# Minibinder mutations against a phage DNA packaging-like protein

The target was a phage DNA packaging-like protein from Pseudomonadota.

Target sequence: MAALLTLDEAKLHCRIDHDDEDSLLGAMIDAAAASVGDFINAPAPLDDTAPAPVKAAALLLVGDLYANREALVERPLSKNPTFERLLNPYRVYA

Starting binder: HSISYEEFLRRLRALIAEIMDDDREAEFFAEVLIEEVERNGDSERVMESLLRILDILLAEKRKKEQ

A model of the two together, with the target as the first chain:
């Protein structure tokens, strides 16, 4: 199963042209995928078959985490109307 | 480099049309991204960021089609 976001895709979005932060960026990718999956109540880990708006939401989250990488406080994405609107149609109800 | 709101709309709709096959889902995706730009006062930075995301999504789709 291919990942929801690749390191190269995250680097393109964040405009990173070096390898110095690859481990950190990988952790951000993992956190973004988990956060998006939790929001939509995904029954399995997200992969490259996810709809385009779901992948876009994850990229937005990685960009936010990277922009605030020196902060010790996680940003609440549930208050971003764009994030929620991208994900709401894909939520799985129990 | 400066991008106008009208150029943003044209490029955004063209990219989404190539990314998504379902017209209803494409219009939804476009509407959400356009509203994000408008919430930010048509910020050039936001418009360019969203177009970059769409470029990434299109590149992935084209790679899968090989």
């Amino acid at each position: 199963m291919a990942a929801l976001l690749t390191l190269d895709e995250a680097k393109l979005h964040c405009r990173i042209d070096h390898d110095d932060e690859d481990s950190l960026l990988g952790a951000m990718i993992d956190a973004a995928a988990a956060s998006v999956g939790d929001f939509i109540n995904a029954p399995a880990p997200l992969d490259d078959t996810a709809p385009a708006p779901v992948k876009a939401a994850a990229l937005l989250l990685v960009g936010d985490l990277y922009a605030n990488r020196e902060a010790l406080v996680e940003r609440p994405l549930s208050k971003n109307p764009t994030f929620e609107r991208l994900l709401n149609p894909y939520r799985v109800y129990a | 480099h400066s991008i106008s709101y009208e150029e943003f709309l044209r490029r955004l709709r063209a990219l989404i049309a190539e990314i998504m096959d379902d017209d209803r889902e494409a219009e939804f995706f476009a509407e959400v991204l356009i509203e994000e730009v408008e919430r930010n006062g048509d910020s050039e930075r936001v418009m360019e960021s969203l177009l970059r995301i769409l470029d990434i999504l299109l590149a992935e789709k084209r790679k899968k089609e090989q």

All structures and effects were computed predictions, and nothing was measured in a laboratory.

## I16T + D55E + L57V

Binder L57, in helix 3, lay against target A52 and K55, while I16 and D55 made no stable target contact. The design came out about level in the prediction and was not kept. V57 retained both contacts and added target A56, but binder E60 lost its salt bridge to K55. A smaller hydrophobic residue seemed tolerable at 57.

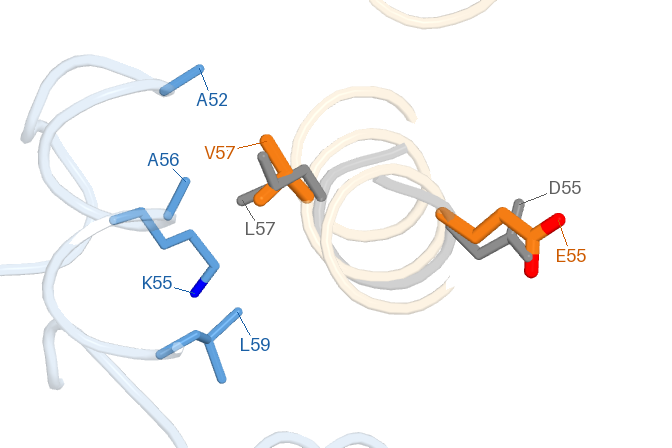
L57V and D55E with target A52, K55, A56 and L59, showing old side chains in gray, new ones in orange and target residues in blue. The close-ups each come from a single predicted structure, whose polar contacts are dashed; a bond that most other predictions lack is treated as absent in the text.

## R39K + R52I + L57Y

Besides L57, this design replaced R39, which touched target P81, and R52, which hydrogen-bonded to the backbone of target H13. It came out far behind in the prediction, with no reliable binding pose. Isoleucine's side chain cannot make that bond, and tyrosine may have crowded target A52 and K55.

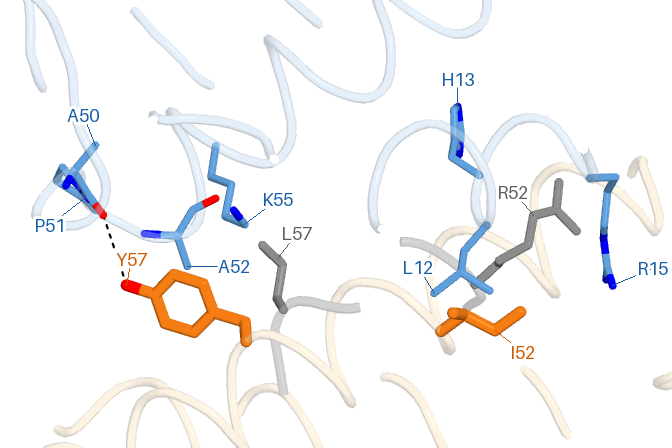
L57Y and R52I with target H13, R15, A52 and K55.

## E31D + E36Y + I56K

In helix 2, E31 grazed target R85 and E36 hydrogen-bonded to target T82. In helix 3, I56 sat among target E9, L12, H13 and L59. A much weaker binder was expected, and its placement was uncertain. Putting a charge against two leucines was one plausible cost.

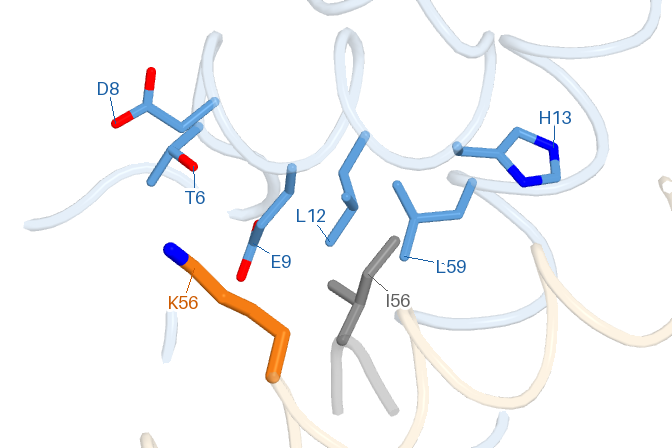
I56K with target E9, L12, H13 and L59.

## M20W + R52Y

Loop residue M20 rested on target P53, and R52 lay along target H13 and R15. The prediction put this design far behind the parent and left its pose unresolved. Rigid aromatic rings may have fitted poorly where flexible side chains had been.

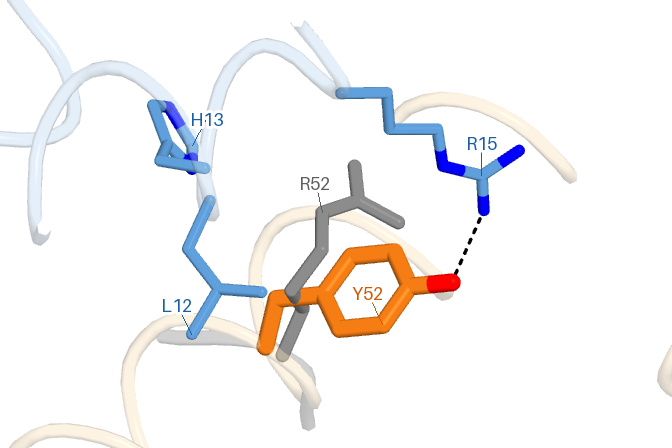
R52Y with target L12, H13 and R15.

## V32L + E35Q + I53M + L57P

V32 contacted target T82, R85 and L86, and E35 formed a salt bridge with R85. I53 met target H13, A56, L59 and L60, one helical turn from binder L57. The design was expected to be a far weaker binder, and no dependable complex emerged. Proline probably disrupted helix 3, although any of the mutations could have contributed.

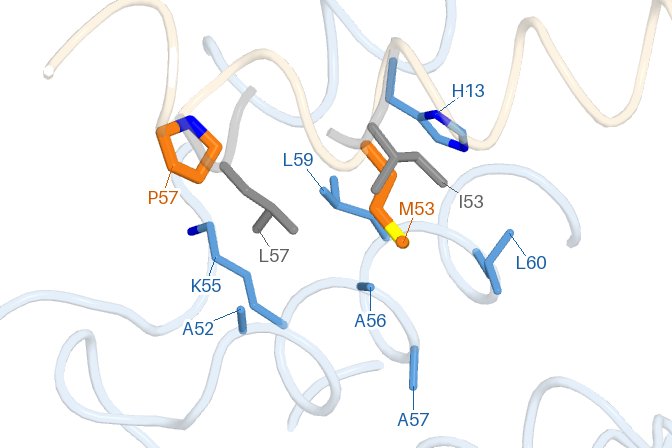
I53M and L57P, overlaid on the parent's pose, with target H13, A52, K55, A56, L59 and L60.

## F29Y + K64N

F29, in helix 2, nestled among target A52, P53, A56 and L86, while K64 hydrogen-bonded to the backbone of target D48. The pair fell far behind in the prediction and gave no trustworthy pose. Burying a hydroxyl in that nonpolar patch may have been costly.

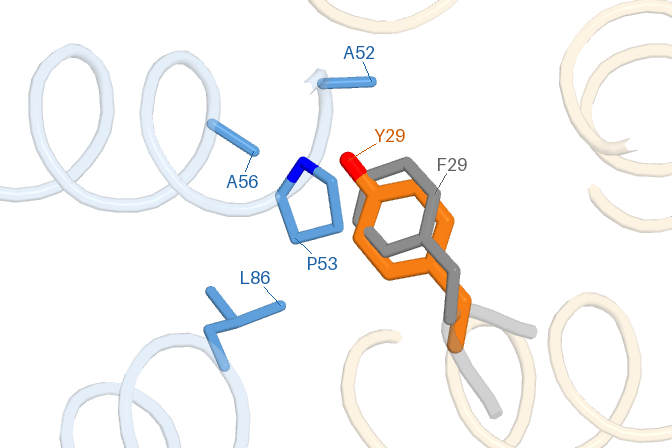
F29Y with target A52, P53, A56 and L86.

## F28Y + S49R

F28, in helix 2, leaned on target L86 and P89, and S49, in helix 3, brushed target H13. This design came out ahead in the prediction and became the parent. Y28 lay against target R85 and P89 and hydrogen-bonded to the R85 backbone, while R49 only skimmed target H13 and L60. The new bond was the likelier cause, since this hydroxyl had found a partner, but neither mutation was tried alone.

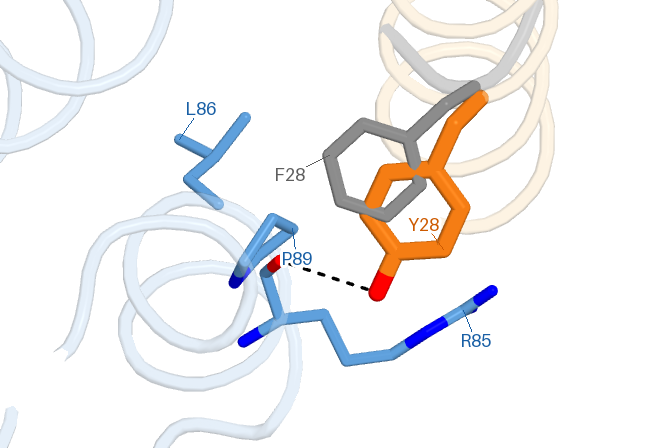
F28Y with target R85, L86 and P89.

## Y28F + L33S + E35R

Y28 and E35 both engaged target R85, and L33 lightly touched target L86. Their replacement was expected to give a much weaker binder. No pose was reliable, but the mutations removed the bonding hydroxyl and reversed the charge facing R85, which probably turned attraction into repulsion.

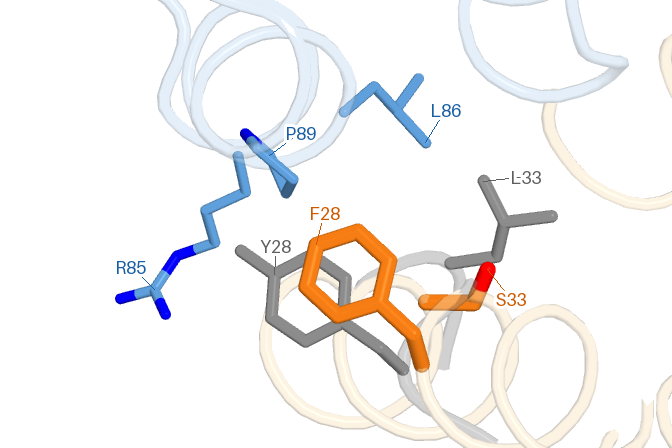
Y28F and L33S with target R85, L86 and P89.

## E36D + L57V + K63R

E36 bonded to target T82, L57 touched target A52 and K55, and K63, late in helix 3, had no lasting partner. The prediction placed the design ahead, and all three mutations were carried forward. D36 and V57 preserved the old contacts, and R63 formed a salt bridge with target E9. Binder L33 settled onto target L86 and R39 hydrogen-bonded to T82, although K64 no longer lay against target D48. The added polar contacts may explain the gain.

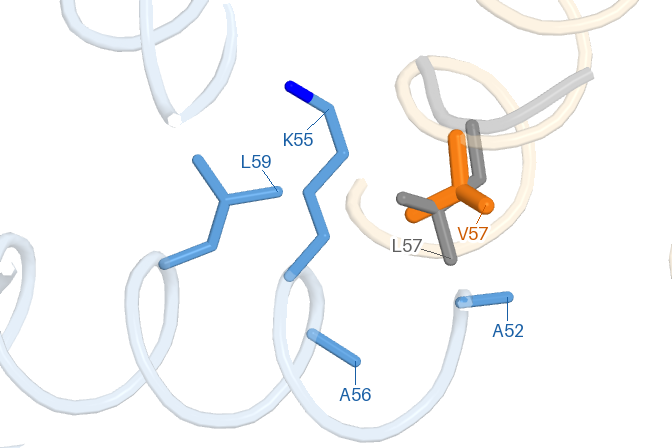
L57V with target A52, K55, A56 and L59.

## S4T + Y5F + L54A + E60S

Of these residues, only E60 consistently contacted the target, pairing with its K55 but lying near its acidic E9 and D48. The design was expected to be a stronger binder and became the parent. S60 still touched K55, and binder K64 again rested on D48. Relief of charge repulsion may have outweighed the lost salt bridge, though the other mutations could have acted through the binder's fold.

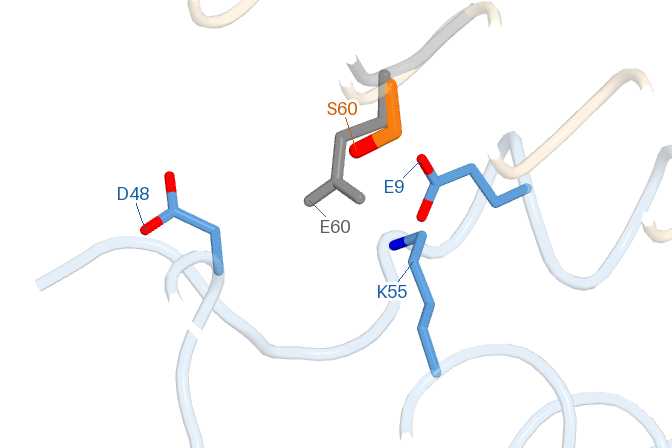
E60S with target E9, D48 and K55.

## E25S + Y28H + E35R + I53A

E25 grazed target Y90, Y28 and E35 held target R85, and I53 covered target H13, A56, L59 and L60. This combination came out far behind in the prediction, without a credible pose. Alanine probably left the patch underfilled, and arginine at 35 may again have repelled R85.

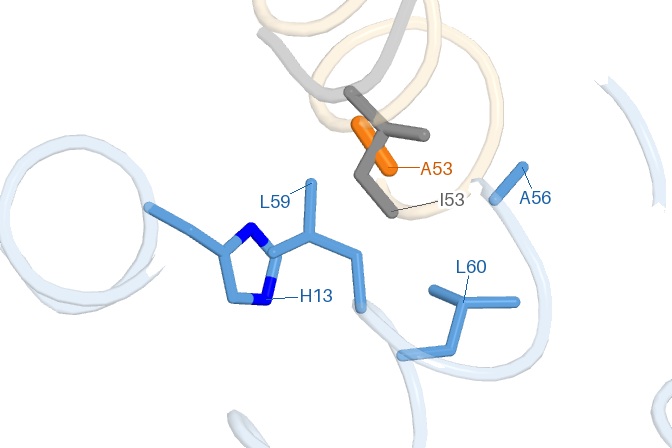
I53A with target H13, A56, L59 and L60.

## M20E + E38Q

M20 touched target P53, whereas E38, in helix 2, had no regular target contact. The result was expected to be a far weaker binder. Neither new residue engaged the target. Binder E25 gained contacts with target P51 and A52, but F29 lost A52 and R49 lost target H13. A charge in place of methionine likely removed a useful nonpolar contact.

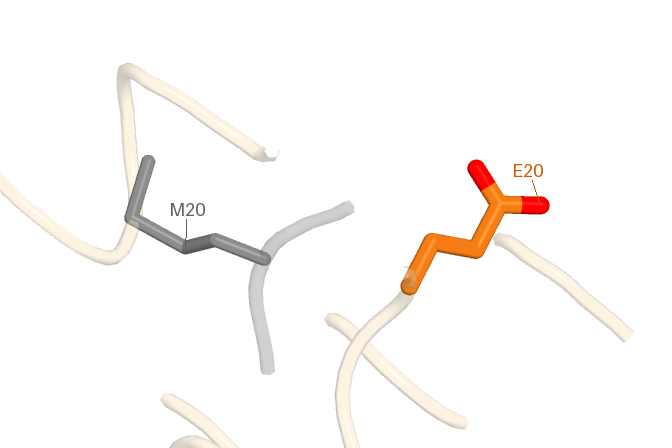
M20E, with the parent overlaid on the new pose and no target residue near enough to draw.

## R39Y + I56H + S60E

R39 contacted target P81 and T82, I56 lay among target E9, L12, H13 and L59, and S60 touched target K55. In the prediction, the design finished far behind. Y39 kept P81 but lacked the T82 hydrogen bond, H56 retained only L12 and H13, and E60 returned a negative charge near E9. Binder Y28 also stopped resting on target R85. Poorer packing and renewed repulsion probably both mattered.

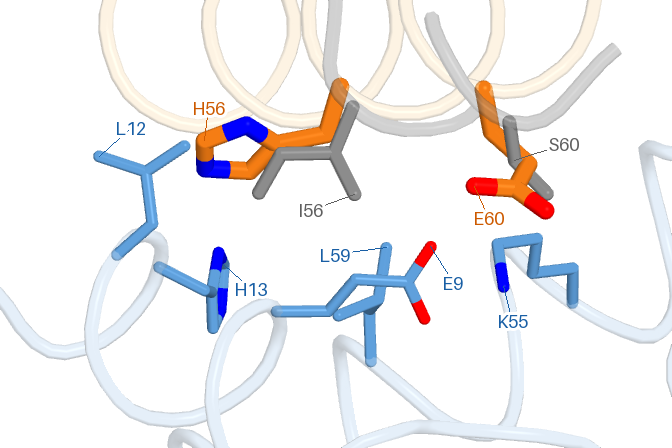
I56H and S60E with target E9, L12, H13, K55 and L59.

## I19L + R52V

I19, in helix 1, just reached target A52, and R52 bonded to the target H13 backbone. A much weaker binder was expected. L19 made no stable contact, and V52 only brushed target L12 and H13. Binder M20, F29 and R39 lost their packing against target P53, A52 and P81, respectively. The long arginine may have anchored the pose despite its proximity to positively charged target R15.

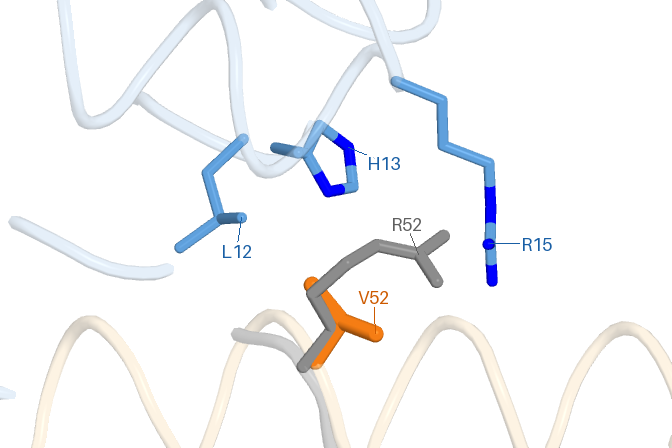
R52V with target L12, H13 and R15.

## E35M + I53Q

E35 paired with target R85, and I53 occupied the patch around target A56, L59 and L60. This design came out far behind in the prediction and could not be placed reliably. Losing the salt bridge and burying a polar amide were both plausible causes.

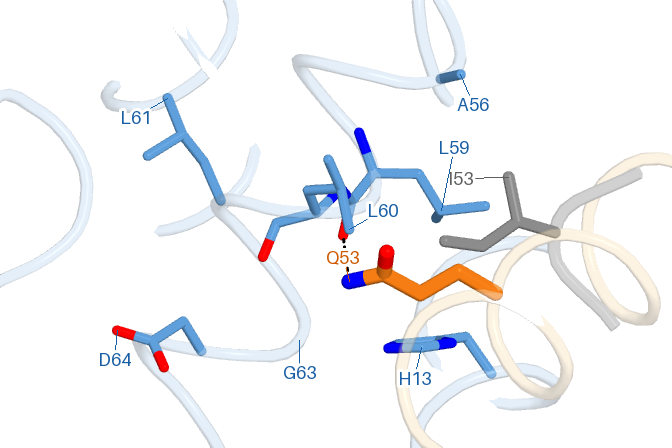
I53Q with target H13, A56, L59 and L60.

## M20W + R52I

M20 lay on target P53, and R52 contacted target H13 and R15. The design was expected to be a far weaker binder than the parent. W20 found no consistent partner, I52 merely grazed target L12, H13 and R15, and binder F29 lost target A52. Hydrophobicity apparently could not replace methionine's fit or arginine's hydrogen bond.

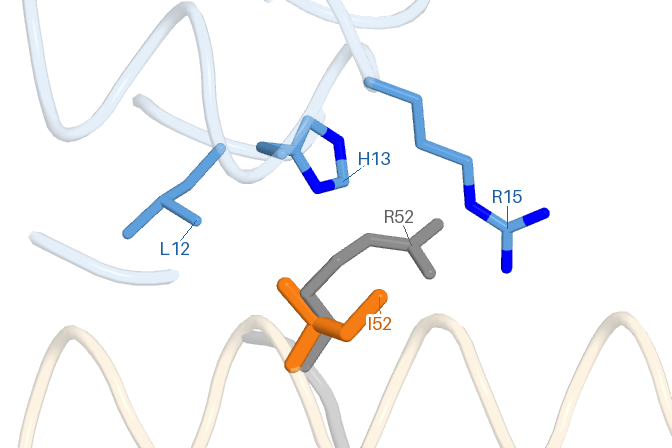
R52I with target L12, H13 and R15.

## Final design and target preferences

The best design carried S4T + Y5F + F28Y + E36D + S49R + L54A + L57V + E60S + K63R. It came out far ahead of the start in the prediction, with a confidently modelled interface.

Final binder: HSITFEEFLRRLRALIAEIMDDDREAEYFAEVLIEDVERNGDSERVMERLLRIADIVLASKRRKEQ

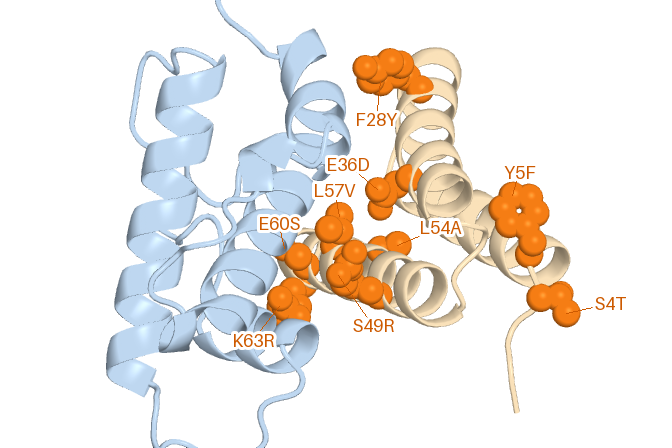
The final complex, with the target in pale blue, the binder in pale orange and side chains changed from the start as orange spheres.

The predictions favored a hydrophobic interface built from binder helices 2 and 3. F29 and V32 met the surface around target L86, I53 and I56 covered target H13 and L59, and valine or leucine suited position 57. In the loop, flexible, nonpolar M20 reached target P53.

Around this center, they favored polar side chains with matching partners: binder Y28 and E35 for target R85, D36 and R39 for target T82, R52 for the target H13 backbone, and R63 for target E9. Small, neutral serine suited position 60, near the target's acidic residues.

Designs fared poorly in the predictions when they put polar groups at binder positions 29, 53 or 56, shrank I53, placed proline or tyrosine at 57, or replaced M20, E35 or R52. Because every design combined mutations, these preferences at individual positions remain inferences.